Interviewer: The starting design is a nanobody against a DUF7683 domain-containing protein.

The target sequence is: MKPVVEIFDQTTEELIQTVEVPSIYMDSLAALMGWTKPEDFCFVYDLSPQQIKTIEEWTHTTIHGDNRIIQIVCLE

The starting nanobody is: QLQLVESGGGLVQAGGSLRLSCTASGSIRQMGWFRQGPGKEREFVAVIYWREGNTYYVDSVKGRFTISRDNAKNTLYLQMNSLKSEDTAVYYCAALGTTPRDANYWGKGTRVTVSS

Predicted structure:
């Protein structure tokens, strides 16, 4: 299971960037997202500004920005 | 918008088999099956990651149920063997689309009844 942040341009809906969340943060990510059941990992979620800030701290990567759709999904 | 159409539900005796199908109208990243039994909350059954083909199952169905796909038909299958009365439920297909506005989708469900 591989949690990935996907960043899209809001106007074109094209994928700009992906940011993998390191597996060492999986438990913290589940807490951040409020994921308590196995099925919670099966969906795509829009990220709040607070959730984005936390993930930026974990990944050392800028994710926020104007005109972006920012979602998280577990792949693989 | 992405449309999901399930089929294959019905009445079956315990120990029997059924095969459920779900056809998606558009591009998908992963598809899965959920079910809701009488008086129970909806629960996860199985998921397949569309490109990689990795599969995951809830423990209660491992070894009895097999999730699979047909990429040419854009169709998800659930082969259910050794059915038990506790498998009685409405089975729902769920899918993730490939664009941010076409993300999370559910079918209307197909009923499976396992008689003892």
């Amino acid at each position: 299971m591989k949690p990935v942040v996907e960043i899209f341009d809001q106007t074109t809906e094209e994928l700009i960037q992906t940011v993998e969340v390191p597996s060492i943060y999986m438990d913290s990510l589940a807490a951040l997202m409020g994921w308590t059941k196995p099925e919670d990992f099966c969906f795509v979620y829009d990220l709040s500004p607070q959730q984005i800030k936390t993930i930026e701290e974990w990944t050392h990567t800028t994710i926020h920005g104007d005109n972006r759709i920012i979602q998280i999904v577990c792949l693989e | 918008q992405l449309q999901l159409v399930e089929s294959g539900g019905g009445l079956v005796q315990a120990g029997g088999s059924l095969r459920l199908s779900c056809t998606a109208s558009g591009s998908i990243r992963q598809m899965g099956w959920f079910r809701q039994g009488p008086g129970k909350e909806r629960e996860f059954v199985a998921v397949i990651y569309w490109r990689e083909g990795n599969t995951y199952y809830v423990d209660s169905v491992k070894g009895r149920f097999t999730i699979s796909r047909d990429n040419a038909k854009n169709t998800l299958y659930l082969q259910m063997n050794s059915l038990k009365s506790e498998d009685t439920a409405v089975y729902y297909c769920a899918a993730l689309g490939t664009t941010p506005r076409d993300a999370n989708y559910w079918g209307k469900g197909t009923r499976v009844t396992v008689s003892s």

How does it sit?

Designer: Every structure and outcome here comes from computation, not experiment. Numbering is sequential along each chain rather than by an antibody scheme. The binder's Phe34, Leu96 and Trp106 gather around target Phe43, and its Tyr49 lies against the target's C-terminal end. Binder Pro100 and Arg101 meet a patch around target Glu13.

Interviewer: Take M31Y. Binder Met31 has no steady contact with the target.

Designer: This variant scores below the start, which remains the running best. It has no reliable pose, so contacts cannot explain why.

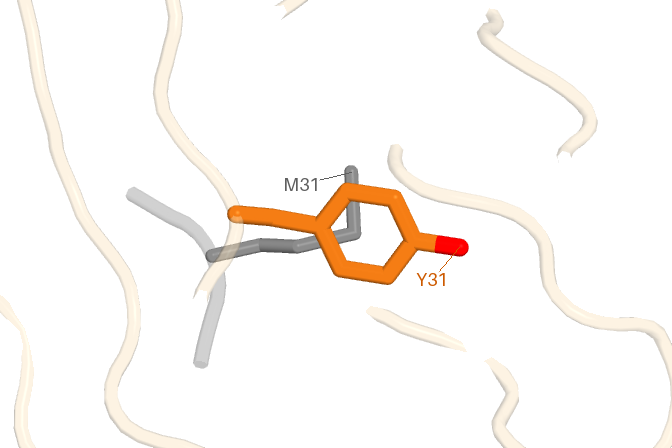
M31Y, with the old side chain gray and the new one orange; target residues, blue in close-ups, are too distant to be drawn here. The close-ups each come from a single predicted structure, whose polar contacts are dashed; the discussion ignores those that don't recur across predictions.

Interviewer: What about Y49F? Binder Tyr49 rests against target Leu75 and Glu76.

Designer: It scores about level with the start and is not kept. Phenylalanine retains both contacts, and it and binder Tyr56 now reach target Met1. The hydroxyl seems dispensable in this pose.

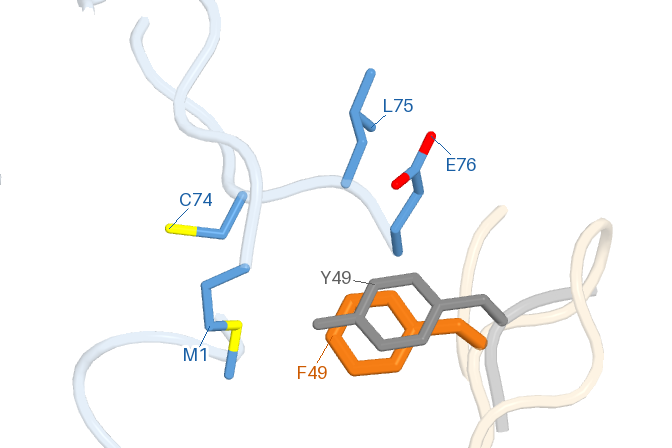
Y49F beside target Met1, Cys74, Leu75 and Glu76.

Interviewer: P100M replaces a proline that touches target Phe8, Glu13 and Ile69, with a backbone hydrogen bond to Gln71.

Designer: That scores below the start, and its placement is uncertain. The rigid proline may hold the loop in a shape that flexible methionine cannot maintain.

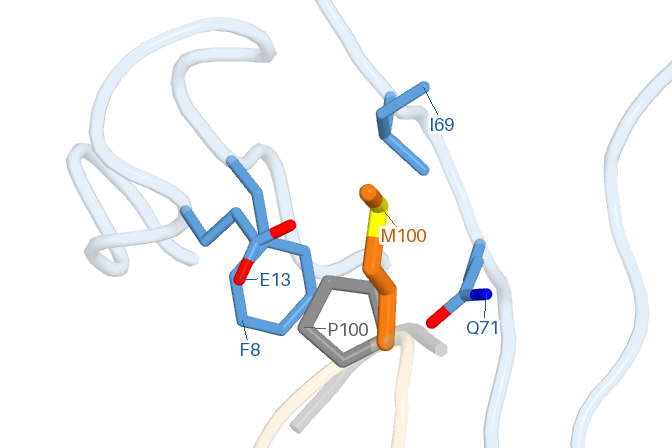
P100M with target Phe8, Glu13, Ile69 and Gln71.

Interviewer: How about Q30P, M31Y, Y49F and A103R together? Binder Gln30 hydrogen-bonds to the target's Cys42 backbone, Ala103 touches target Val44, and Met31 and Tyr49 sit as before.

Designer: The combination scores above the start and becomes the running best. The pose shifts. Binder Tyr31 meets target Leu75, Phe49 meets target Met1, Phe41 and Leu75, and Pro30 has no steady partner. Binder Arg103 keeps target Val44, adding a salt bridge to Glu6 and a hydrogen bond to Gln71.

Elsewhere, binder Val47 reaches target Phe41, Trp50 pairs backbones with target Leu75, and Glu52 bonds to the target's Met1 backbone. Binder Arg29 and Asn104 lose their bonds to target Glu6 and Val44, respectively. Since neither M31Y nor Y49F helps alone, the mutations may cooperate, but none can be credited individually.

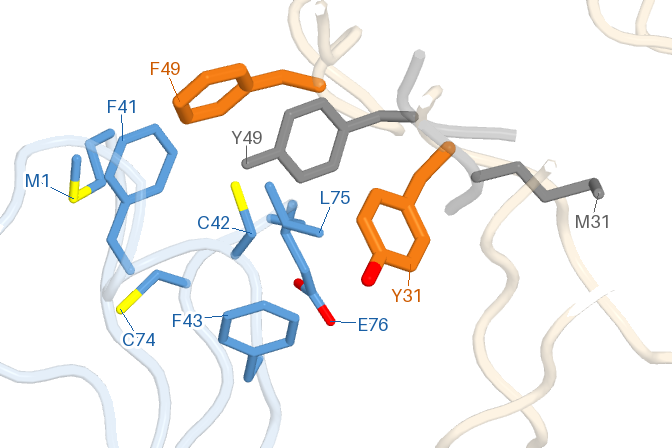
Y49F and M31Y amid target Met1, Phe41, Cys42 and Leu75.

Interviewer: Consider Y31W, R51Y, P100Y and R101T. Binder Tyr31 touches target Leu75, Arg51 pairs backbones with target Glu76, and Pro100 and Arg101 cover target Glu13 and Ile69.

Designer: This scores far below the running best, with no dependable pose. Losing the proline's fit and Arg101's salt bridge to target Glu13 could both contribute.

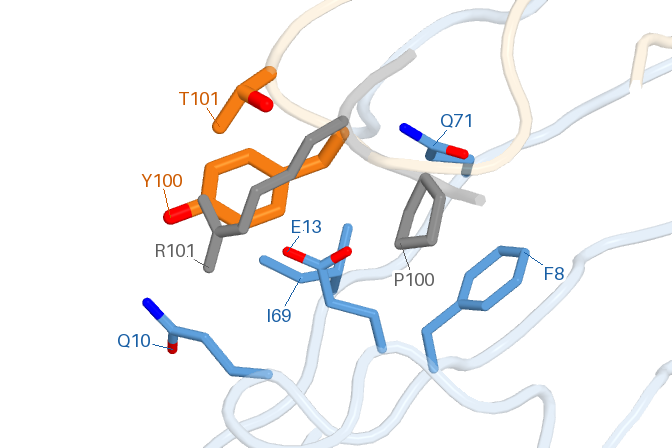
P100Y and R101T near target Phe8, Glu13, Ile69 and Gln71.

Interviewer: And Y31M, F49N and W50L? All three old residues contact target Leu75, Trp50 through its backbone.

Designer: The variant scores far below the running best and cannot be placed reliably. Removing three aromatic side chains probably dismantles the surface that receives this greasy part of the target.

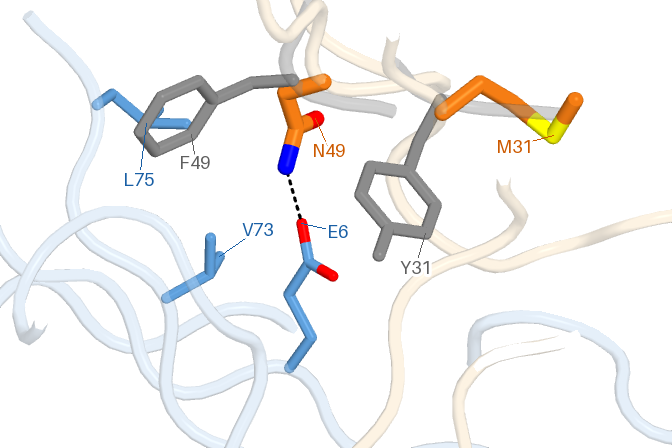
F49N and Y31M with target Glu6, Val73 and Leu75, the old binder overlaid on the new pose.

Interviewer: Now F49N, E52R, R101N and R103Y. Binder Phe49 and Glu52 both contact target Met1, while Arg101 and Arg103 pair with target Glu13 and Glu6.

Designer: Together they score far below the running best. The pose is uncertain, but neutral replacements cannot keep those salt bridges, and polar asparagine likely suits the hydrophobic patch poorly.

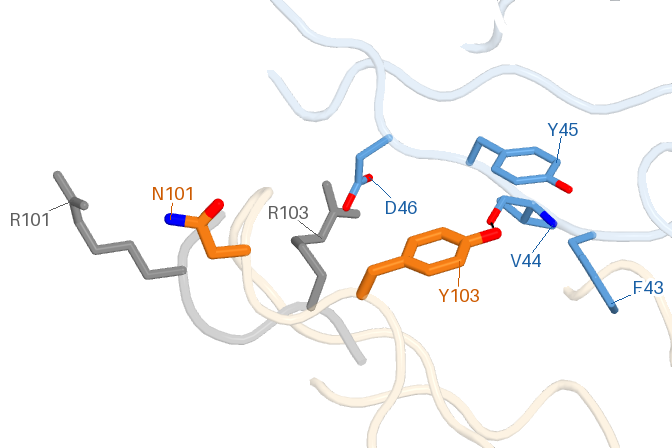
R103Y and R101N with target Phe43, Val44, Tyr45 and Asp46, the old binder overlaid on the new pose.

Interviewer: What of Y31M, R101N and R103Y, whose old residues engage target Leu75, Glu13 and Glu6, respectively?

Designer: That set scores far below the running best, without a settled pose. Keeping binder Phe49 is not enough, though the effects of losing the arginines and Tyr31 cannot be separated.

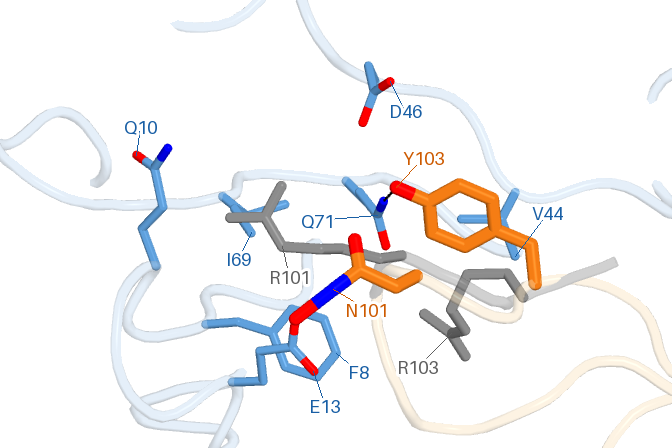
R103Y and R101N near target Phe8, Glu13, Val44 and Gln71.

Interviewer: L96E changes a leucine lying against target Val44 and Leu75.

Designer: Glutamate scores below leucine. It only grazes target Val44 and Val73, and binder Val47 loses target Phe41. A charge is probably costly to bury among these nonpolar side chains.

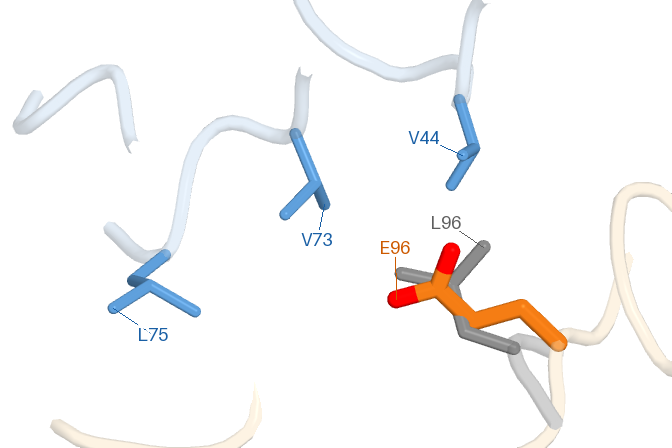
L96E beside target Val44, Val73 and Leu75.

Interviewer: How do E52Y, D102N and N104V fare? Binder Glu52 bonds to the target's Met1 backbone, Asp102 has no steady contact, and Asn104 brushes target Val44.

Designer: They score above the running best, and all three carry forward. Tyr52 only skims target Lys2 and Glu76, and the other two have no lasting partners. However, binder Phe44 gains target Cys42, and binder Phe49 gains target Cys74. Shedding two negative charges may suit this acidic target, though the contacts give no clear cause.

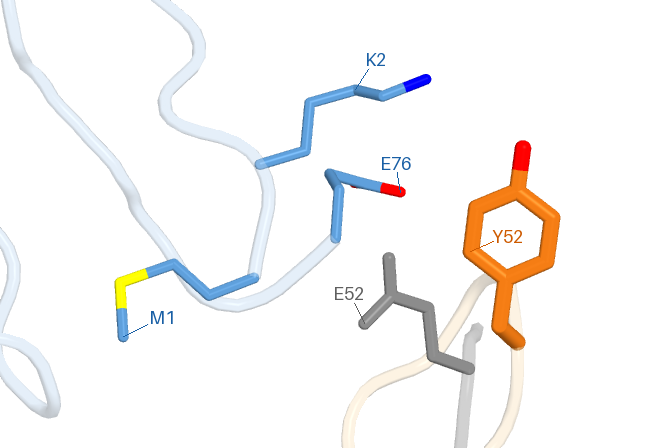
E52Y with target Met1, Lys2 and Glu76.

Interviewer: Take Y31M, Y52G, R101T and R103Y. Binder Tyr31 now bonds to the target's Cys42 backbone as well as touching Leu75, Tyr52 makes glancing contacts, and the arginines hold their salt bridges.

Designer: This variant scores far below the running best, and no trustworthy pose emerges. Losing the hydroxyl's hydrogen bond and both charge pairs is a plausible reason.

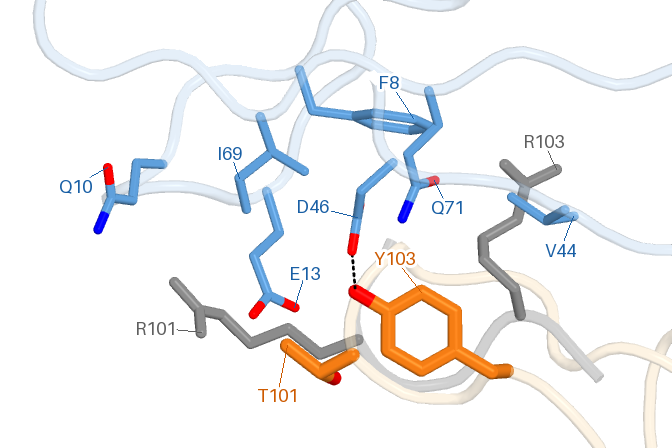
R103Y and R101T near target Phe8, Glu13, Val44 and Gln71.

Interviewer: And F49I? Binder Phe49 spans target Met1, Phe41, Cys74, Leu75 and Glu76.

Designer: Isoleucine scores below phenylalanine. Of those partners it keeps only Leu75. Binder Tyr56 also loses target Pro38, although Tyr52 gains a hydrogen bond and packing with target Lys2. The site seems to need a ring's reach as well as hydrophobicity.

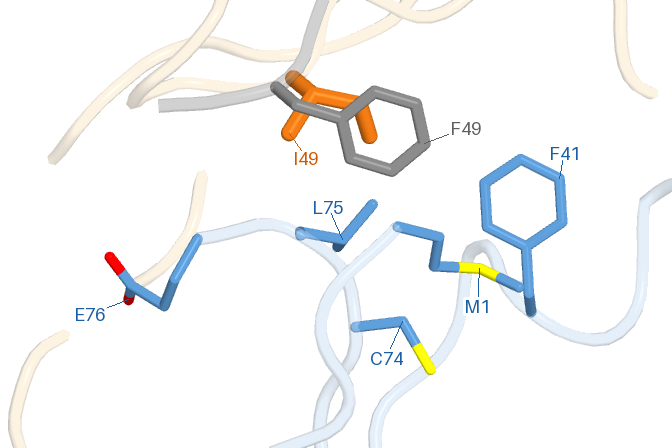
F49I among target Met1, Phe41, Cys74, Leu75 and Glu76.

Interviewer: T99S alters a threonine that just brushes target Glu13.

Designer: Serine scores above it and joins the running best. It hydrogen-bonds to that glutamate, perhaps because the hydroxyl orients more freely without a neighbouring methyl group.

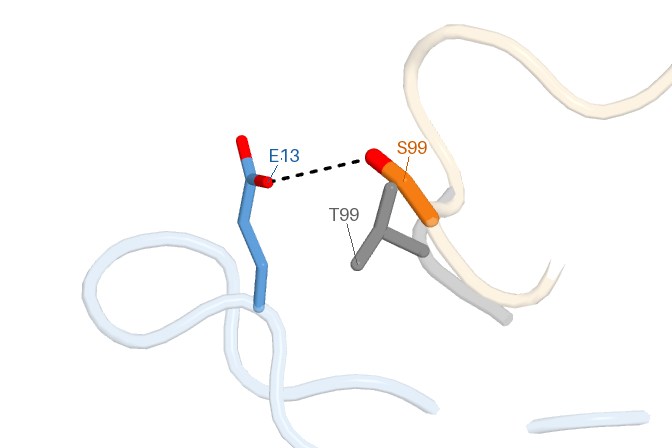
T99S beside target Glu13.

Interviewer: What about Y31M, F49N, W50L and R103Y? The three old aromatic residues contact target Leu75, and Arg103 engages target Glu6, Val44 and Gln71.

Designer: The result scores far below the running best, with its placement unresolved. It probably weakens the hydrophobic patch and a polar anchor at once.

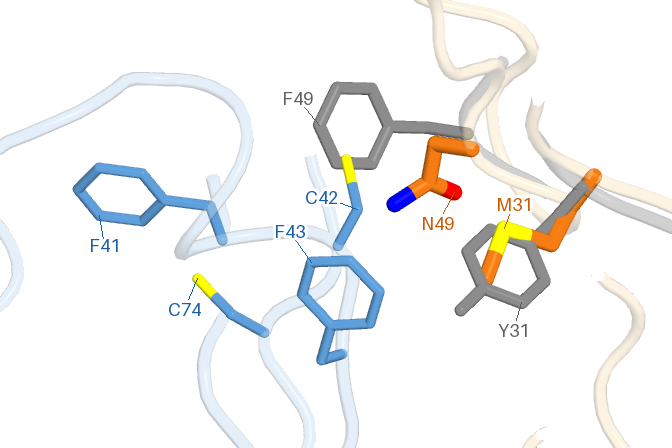
F49N and Y31M with target Phe41, Cys42, Phe43 and Cys74, the old binder overlaid on the new pose.

Interviewer: Y56E replaces a tyrosine resting on target Pro38 and Phe41.

Designer: This one scores above the running best and is kept. Glu56 still touches target Phe41, and binder Tyr31 gains packing against target Cys42. The neighbours may settle more closely, but the contacts do not explain a preference for the charge.

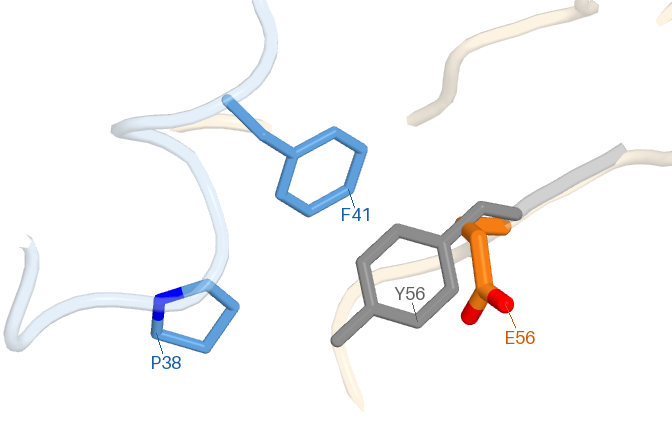
Y56E beside target Pro38 and Phe41.

Interviewer: Consider Y31M, F49Y and E56Y. Binder Tyr31 contacts target Cys42 and Leu75, while Phe49 and Glu56 share target Phe41.

Designer: The trio scores far below the running best and lacks a reliable pose. Disturbed packing around target Phe41 and Cys42 may be responsible.

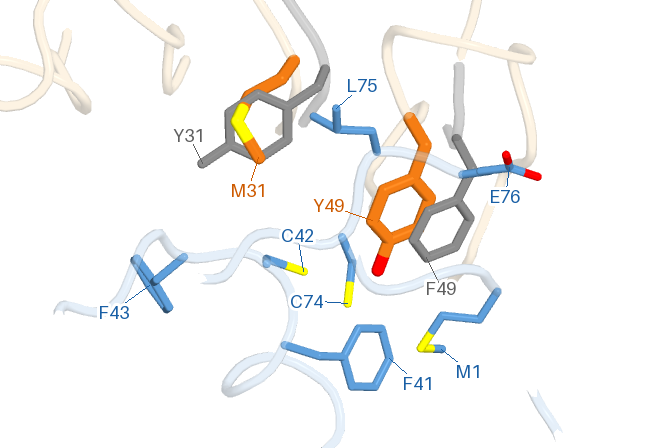
F49Y and Y31M amid target Met1, Phe41, Cys42 and Leu75.

Interviewer: And F49Y alone? Binder Phe49 touches target Met1, Phe41, Cys74 and Leu75.

Designer: It scores far below the running best. Tyrosine keeps the other partners but loses target Phe41, as do binder Val47 and Glu56. Binder Arg51 also loses a salt bridge to target Glu20. The two rings are interchangeable in the starting design, so the hydroxyl seems to interfere specifically with the shifted arrangement around target Phe41.

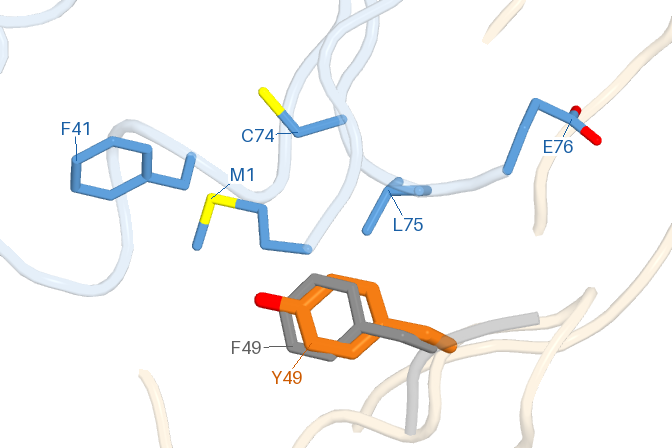
F49Y among target Met1, Phe41, Cys74, Leu75 and Glu76.

Interviewer: Which design is best overall?

Designer: The one carrying Q30P, M31Y, Y49F, E52Y, Y56E, T99S, D102N, A103R and N104V. It scores far above the start, with moderate confidence in its predicted interface.

Its sequence is: QLQLVESGGGLVQAGGSLRLSCTASGSIRPYGWFRQGPGKEREFVAVIFWRYGNTEYVDSVKGRFTISRDNAKNTLYLQMNSLKSEDTAVYYCAALGTSPRNRVYWGKGTRVTVSS

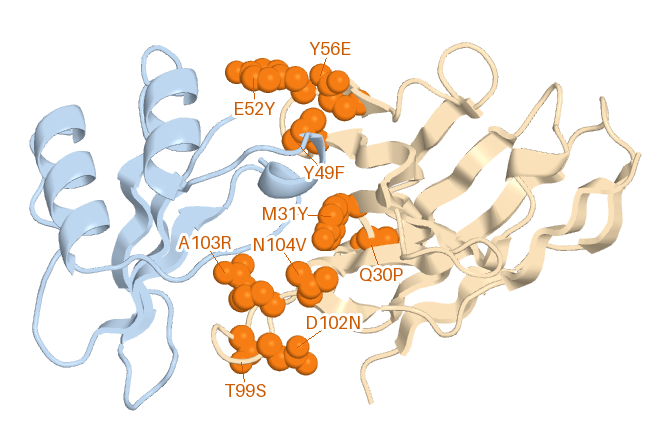
The final complex, with the target pale blue, the binder pale orange and side chains that differ from the start as orange spheres.

Interviewer: So what does this target want from a binder?

Designer: The predictions favor a hydrophobic centre with charged anchors around it. Binder Phe49, Val47 and Leu96 cover the target's Phe41 and Leu75 region, while binder Phe34 and Trp106 meet target Phe43. Tyrosine at binder position 31 supplies packing and a hydrogen bond, though it does not help on its own. Binder Pro100 fits against target Phe8 and Ile69, and binder Trp50 and Arg51 pair backbones with the target's C-terminus. The binder's Arg29, Arg51, Arg101 and Arg103 meet target Glu76, Glu20, Glu13 and Glu6, respectively, although no variant tests one alone. Serine is favored at binder position 99, and glutamate at 56.

The predictions disfavor glutamate at binder position 96, methionine at 100, and combinations that strip away the aromatic cluster or the loop arginines. In the final pose, position 49 is best served by a plain aromatic ring, neither shortened to isoleucine nor extended by a hydroxyl.